# A minibinder along the strands of a Serratia fimbrial protein

The binder covers a surface of strands and adjoining loops on a fimbrial protein from *Serratia marcescens*. Hydrophobic side chains line the middle of this surface, with charged ones along its margins. All structures here are models, and every effect comes from a computed assessment of the interface, not from measurement.

Target sequence: MKVRNCWQCFSSLALGIIVPGVWASNSMLTVSVTVPAPVCIINGNQPVEVDFGQVLAHRVNGDNYRRQVNYSVSCPNDYKNAMKIQLDGKAAEFDPEVLDTSISGLGIRLFNGDGKLPVSSWLNFTYPNAPILYAAPVKQENATLVYGEFSAVAMMRVVYQ

Starting binder, 86 residues: MKIEFDLSKKGLKEFNKMFKNGSNPIVIHSKDKKSDKEKEILIADFVLETGYDLFKKYSDELTEEEKEKIEKKFKKGFEEIKKESQ

Co-folded model of the target and the binder:
Amino acid sequence: MKVRNCWQCFSSLALGIIVPGVWASNSMLTVSVTVPAPVCIINGNQPVEVDFGQVLAHRVNGDNYRRQVNYSVSCPNDYKNAMKIQLDGKAAEFDPEVLDTSISGLGIRLFNGDGKLPVSSWLNFTYPNAPILYAAPVKQENATLVYGEFSAVAMMRVVYQ
Amino acid sequence: MKIEFDLSKKGLKEFNKMFKNGSNPIVIHSKDKKSDKEKEILIADFVLETGYDLFKKYSDELTEEEKEKIEKKFKKGFEEIKKESQ
């Protein structure tokens, strides 16, 4: 049986990533691994979705059509529980606290419970008790007819305090 | 969906910080239900726009030749997203 000599190269590759002699170069990077703080998994690594369904432009006021942002957070329990969460994205031109959308003059207001949550701001919480978050469409004051389908994207981030 | 683009060294560092572990996209929309493909396109557009903004923000690290190559690659990426959304 002659099969094993080629496979030892694979073993060297797995262990030898940080061994300079294998690469025959003095310019090889020394890999240093620092154990980082554990990371949280948001929504099982699936995108969070907020579906407003049918939205009538004349009823948009920042409170109507309010939808819960349904998400989950799973963090390692062998570290600290003091956390913070951010919904980060481009602010609307008409209001720096409001998330921008595909329609000029239309934004998304975010909420922590009953309180306003400015876009890109950080909110403290204690894991596993994640905040209850809401979103509602809001339009620029004196904007003429907000018409058609709209969309927006933001990044949810959860980190240790 | 696969999108590709280039960034300066500082741009890439900040991009990786924005999209590191412990983050997840939120897709917000009205009207019709979105397929998984349609949601993927919205996220890809957001990622590409974020990358473009970082390219512009840190363009002082780049030669005019590098800027031109990077700009062309972004333009191609945006055209591909537009095509996919039709």

The binder's single strand, N24 to H29, forms backbone hydrogen bonds with target V48 to F52 on one side and A152 to M156 on the other. Helix 1 precedes the strand and helix 2 follows it. All changes are made to the binder, and each candidate is compared with the parent sequence, the best design up to that point.

## Helix 2 and its neighbors

The candidate with L42Q and F46L is predicted to be strongly deleterious. In the parent sequence, L42 rests against target S151, and F46 covers target V153 and M155. The candidate cannot be placed reliably on the target. Added polarity and the loss of the ring may both weaken this contact.

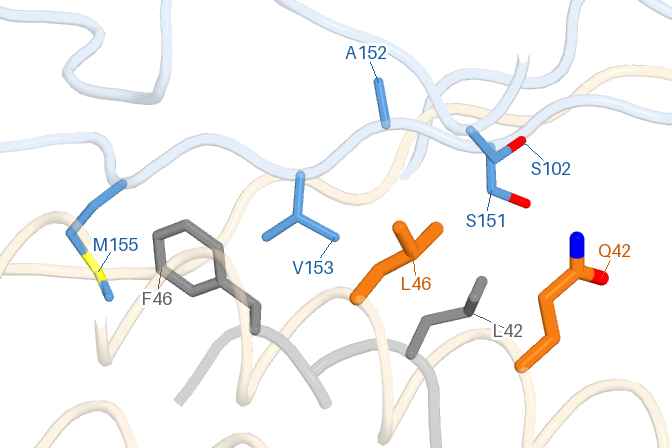
Binder changes L42Q and F46L near target S151, V153 and M155, with old side chains in gray, new ones in orange and target residues in blue. In every panel, a dashed line is a polar contact in that particular model; a bond that most other predictions lack is treated as absent in the text.

With P25V and F46V, predicted affinity decreases sharply, and the binding mode is uncertain. Binder P25 normally lies against target P47 and M155 while bonding to the V48 backbone. Valine removes its rigidity and, at 46, offers less reach than phenylalanine. Either could be responsible.

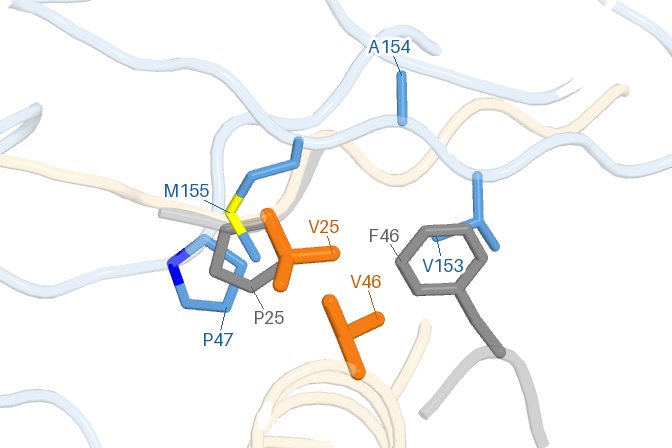
Binder P25V and F46V with target P47, V153 and M155.

K34E with L42M comes out far behind in the prediction, without a dependable pose. Binder K34 forms a salt bridge with target E149, so glutamate would turn attraction into repulsion. The contribution of methionine near target S151 cannot be separated from this.

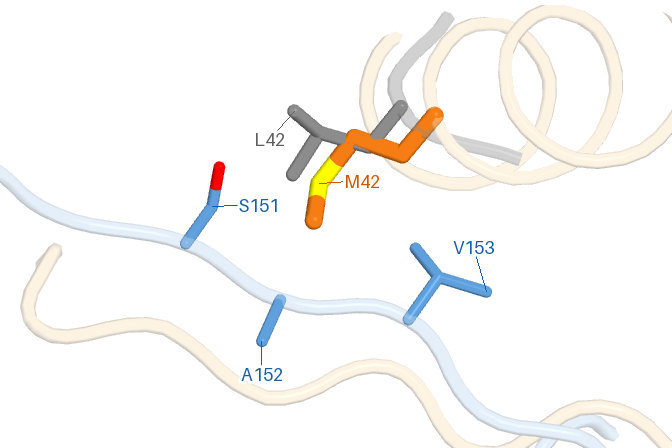
Binder L42M beside target S151, A152 and V153.

## The binder strand and its flanks

F19T with N24V is computed to be unfavorable. Threonine loses the contact that F19 makes with target M155. Valine at 24 keeps the backbone bond to target M156, still touches I42 and reaches N45, but cannot replace asparagine's hydrogen bond to the Q46 backbone. The binder shifts, and both losses plausibly matter.

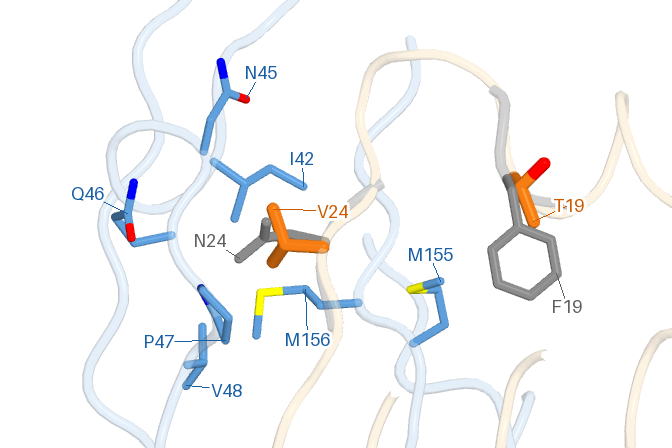
Binder F19T and N24V with target I42, N45, Q46, M155 and M156.

Computed binding goes down steeply with V27Y and S30M, and no clear arrangement emerges. Binder V27 pairs through its backbone with target V48 and V50, while S30 sits against F150 and hydrogen-bonds to its backbone. Methionine lacks serine's hydroxyl, and both replacements may be too bulky.

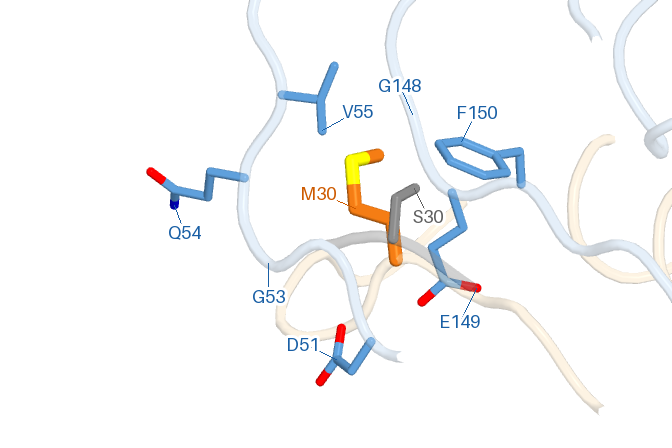
Binder S30M near target V55, E149 and F150.

I26L with I28V is predicted to be deleterious. Both isoleucines point into the target's hydrophobic interior. Leucine at 26 retains target V48, L87 and A154 but loses M156, and valine at 28 retains V50, F52 and I108 but loses side-chain contact with A152. Their backbone bonds survive, but the binder moves, parting its S23 from target R157 and its P25 from P47. A looser fit is a likely cause.

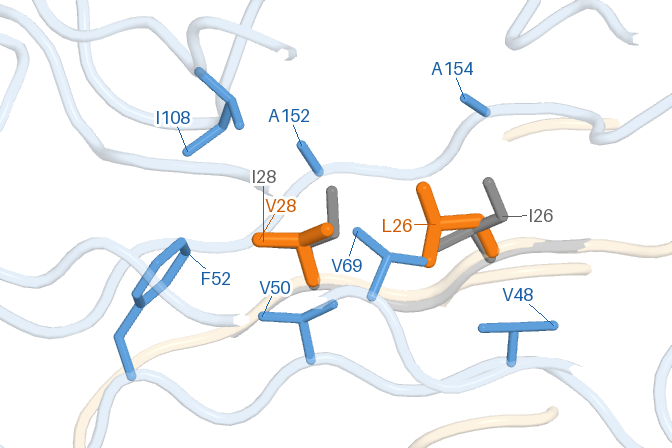
Binder I26L and I28V among target V48, V50, F52, I108, A152 and A154.

For V27A and K34S, predicted affinity falls a long way, and the model finds no convincing placement. Serine cannot keep the salt bridge to target E149. Binder V27 contacts the target only through its backbone, but alanine favors strands less than valine and could weaken that pairing.

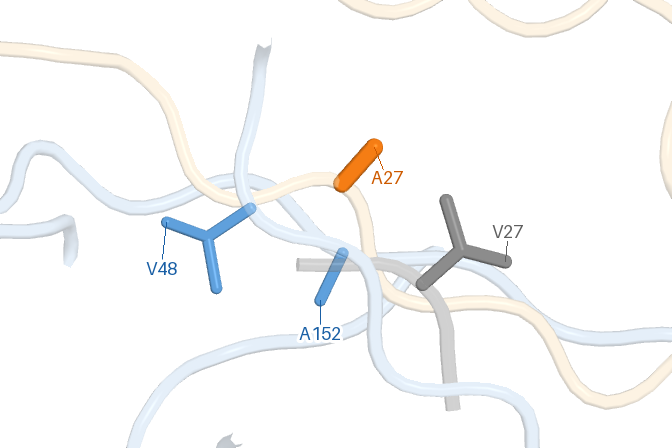
Binder V27A with target V48 and A152.

F19L with I26Y is computed to be highly unfavorable and leaves the pose unresolved. Leucine removes the ring beside target M155. Tyrosine would bring a large, polar-tipped side chain into the hydrophobic pocket formed by target V48, L87, A154 and M156, which probably suits it poorly.

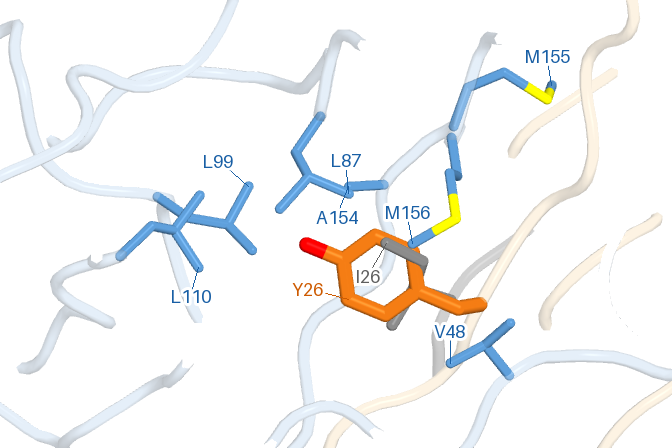
Binder I26Y with target V48, L87, A154 and M156.

The H29R and S30H candidate falls far behind in the prediction, with no trustworthy pose. Binder H29 hydrogen-bonds to target E49 and lies against D51 and S151. Arginine might suit those acidic residues in charge, but it differs in shape, and histidine at 30 may crowd the place where serine meets target F150.

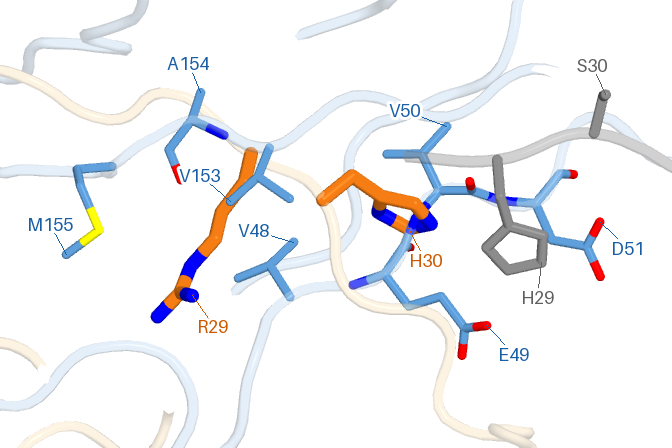
Binder H29R and S30H, laid onto the parent sequence's pose, with target E49, V50 and D51.

## Loops and the interface margins

K17E with K31G is predicted to be beneficial. Binder K17 has no stable target contact, whereas glutamate just reaches the oppositely charged target R157. Glycine at 31 gives up contact with target E149 but keeps the backbone bond to G53. As the binder resettles, its S30 meets target V55, D32 gains a backbone hydrogen bond to E149, and K33 forms a salt bridge with D51. A more pliable loop may allow this, though neither change is tested alone. Both enter the parent sequence.

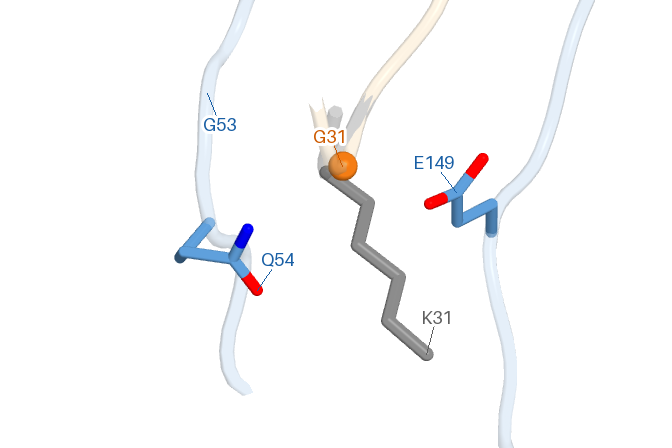
Binder K31G near target G53, Q54 and E149.

Predicted affinity increases with K2P and I26V, and both are carried forward. Binder position 2 has no lasting target contact before or after. Valine at 26 keeps target V48, M156 and the backbone bond to A154, but loses side-chain contact with L87 and A154 in this model. The pose shifts, bringing binder L12 against target M1. These contacts do not clearly explain the gain.

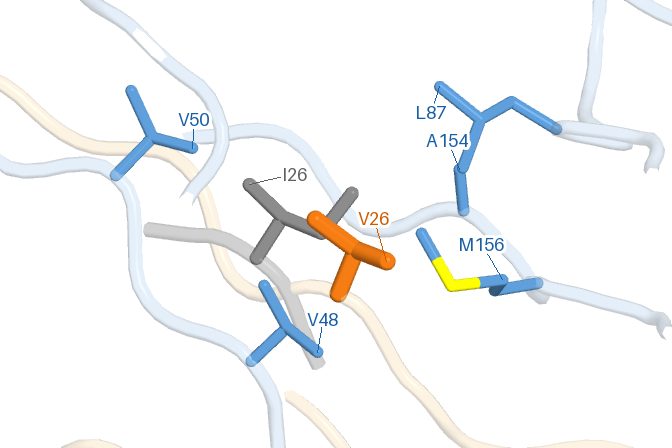
Binder I26V with target V48, L87, A154 and M156.

M1L with K33R is predicted to be neutral, so the parent sequence stands. Neither residue at binder position 1 holds on to the target. K33 by now only grazes target D51, and arginine does the same with the same charge, despite a shift in pose.

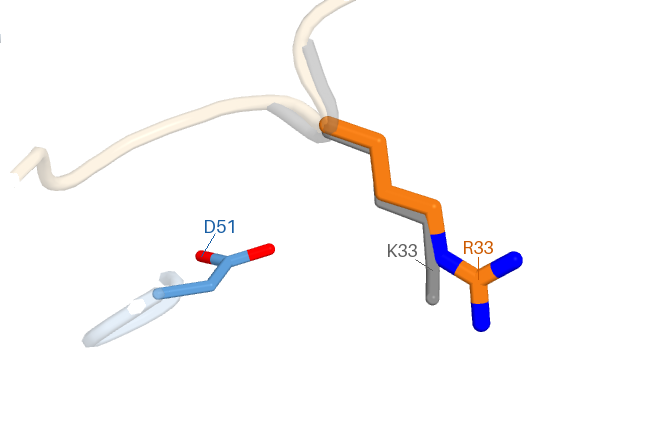
Binder K33R beside target D51.

Computed binding goes up with D6P and N21P, which join the parent sequence. Proline at 6 drops aspartate's contact with target K2, while proline at 21 brushes target V39, which N21 no longer holds in the parent sequence. The binder moves: its E17 gains a backbone hydrogen bond to target R157, and M18 settles against D88 and M155. Binder L12, G22 and S23 lose contacts with target M1, V158 and R157, respectively. The prolines may stiffen their loops in a way that seats helix 1 better.

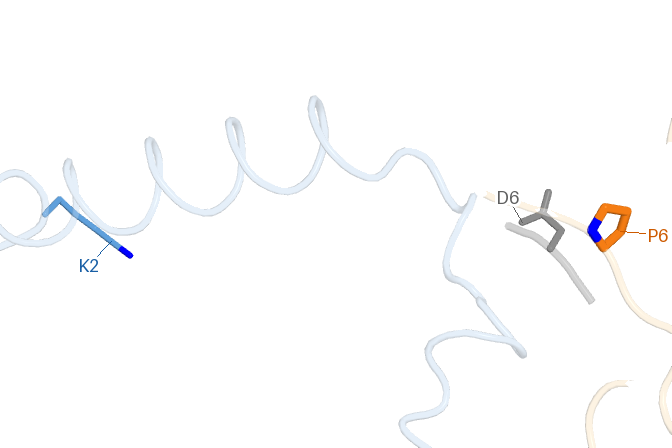
Binder D6P with target K2.

## Strand and helix side chains

S30T with L42F comes out about level in the prediction and is not retained. Threonine preserves serine's hydrogen bonding to target F150 and adds contact with F52, while phenylalanine meets target S151 as leucine does. Binder I43 gains target W7, but D32 loses its backbone bond to E149. Position 30 thus appears to accept another small hydroxyl residue, and position 42 a larger hydrophobic one.

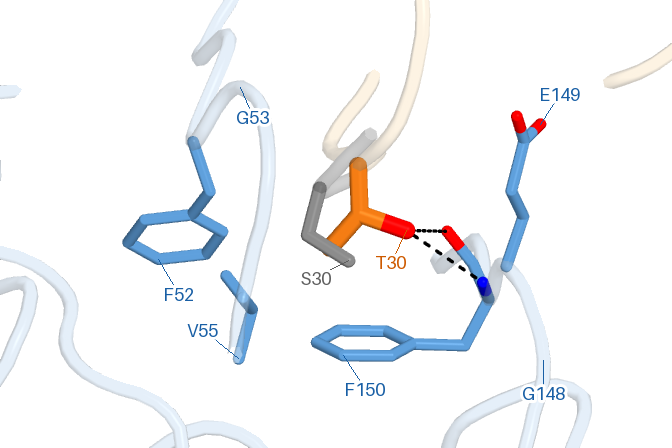
Binder S30T with target F52, V55 and F150.

V26K with S30I is predicted to be severely deleterious, and the binder has no well-defined position. In the parent sequence, V26 again touches target L87 and A154 as well as V48 and M156. Lysine would bury a charge there, and isoleucine removes the hydroxyl next to target F150. Either may be costly.

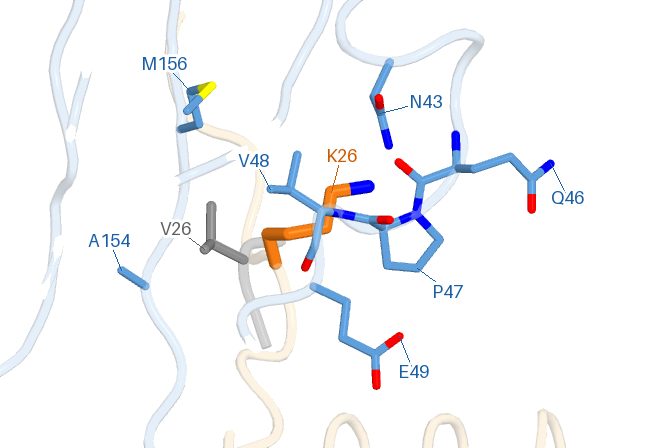
Binder V26K, laid onto the parent sequence's pose, with target V48, A154 and M156.

Predicted affinity decreases greatly with V26F and V27N. Phenylalanine extends to target V50, V69 and L110 but loses M156, and asparagine adds a hydrogen bond to target E49. Binder P25 and I43 also gain target W7. However, binder I28 loses its packing against target V50, and H29 against E49 and S151. The new contacts seem to come at the expense of the neighboring strand residues.

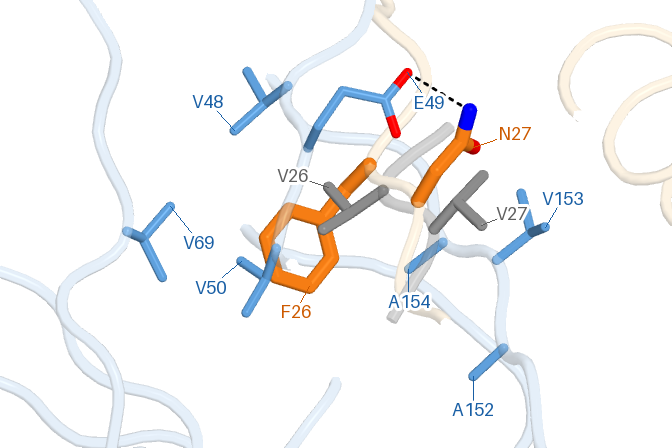
Binder V26F and V27N with target V48, E49, V50, V69 and A154.

P21M with K39H is computed to be very unfavorable. Methionine, like proline, only skims target V39. Histidine keeps contact with target E49, but a hydrogen bond replaces lysine's salt bridge. Binder E17 also loses its bond to target R157, and M18 leaves D88 and M155. Weaker charge pairing and a looser loop may both contribute.

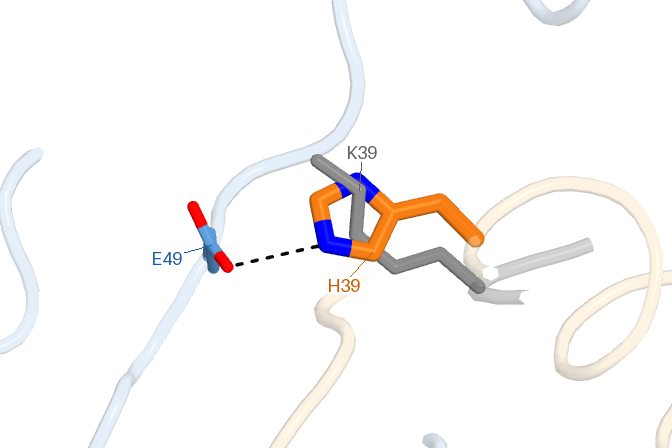
Binder K39H beside target E49.

## The whole interface

The best design carries K2P, D6P, K17E, N21P, I26V and K31G. It comes out far ahead of the starting binder in the prediction, and its interface is modeled with confidence.

Final binder: MPIEFPLSKKGLKEFNEMFKPGSNPVVIHSGDKKSDKEKEILIADFVLETGYDLFKKYSDELTEEEKEKIEKKFKKGFEEIKKESQ

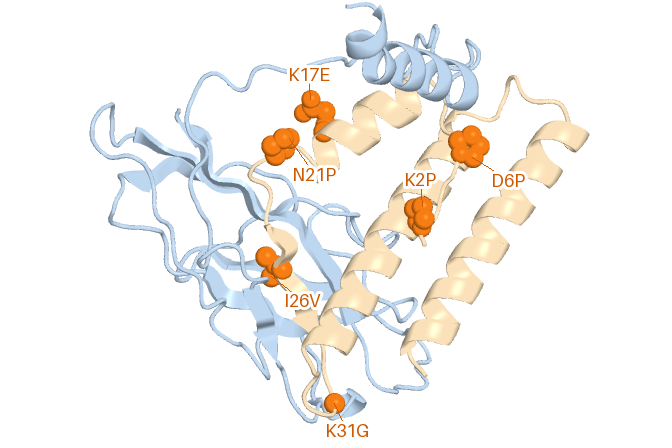
The final complex, with the target in pale blue, the binder in pale orange and side chains that differ from the start as orange spheres.

Because the changes come in pairs, the preferences at single positions are inferences. The predictions favor a binder strand that pairs with both target segments and fills the hydrophobic space between them with branched aliphatic side chains, V26 and I28. Around these, they favor N24 for its hydrogen bonding, P25 against target P47, V27 within the strand, H29 beside target E49, and serine or threonine at 30. Binder F19 and F46 cover target M155, with leucine or phenylalanine at 42 nearby, and K34 and K39 pair with target E149 and E49. At the margins, the favored design has glutamate at 17, glycine at 31 and prolines at 2, 6 and 21.

The predictions argue against aromatic or charged residues at 26, larger side chains without a hydroxyl at 30, smaller residues at 19 or 46, and loss of either lysine salt bridge.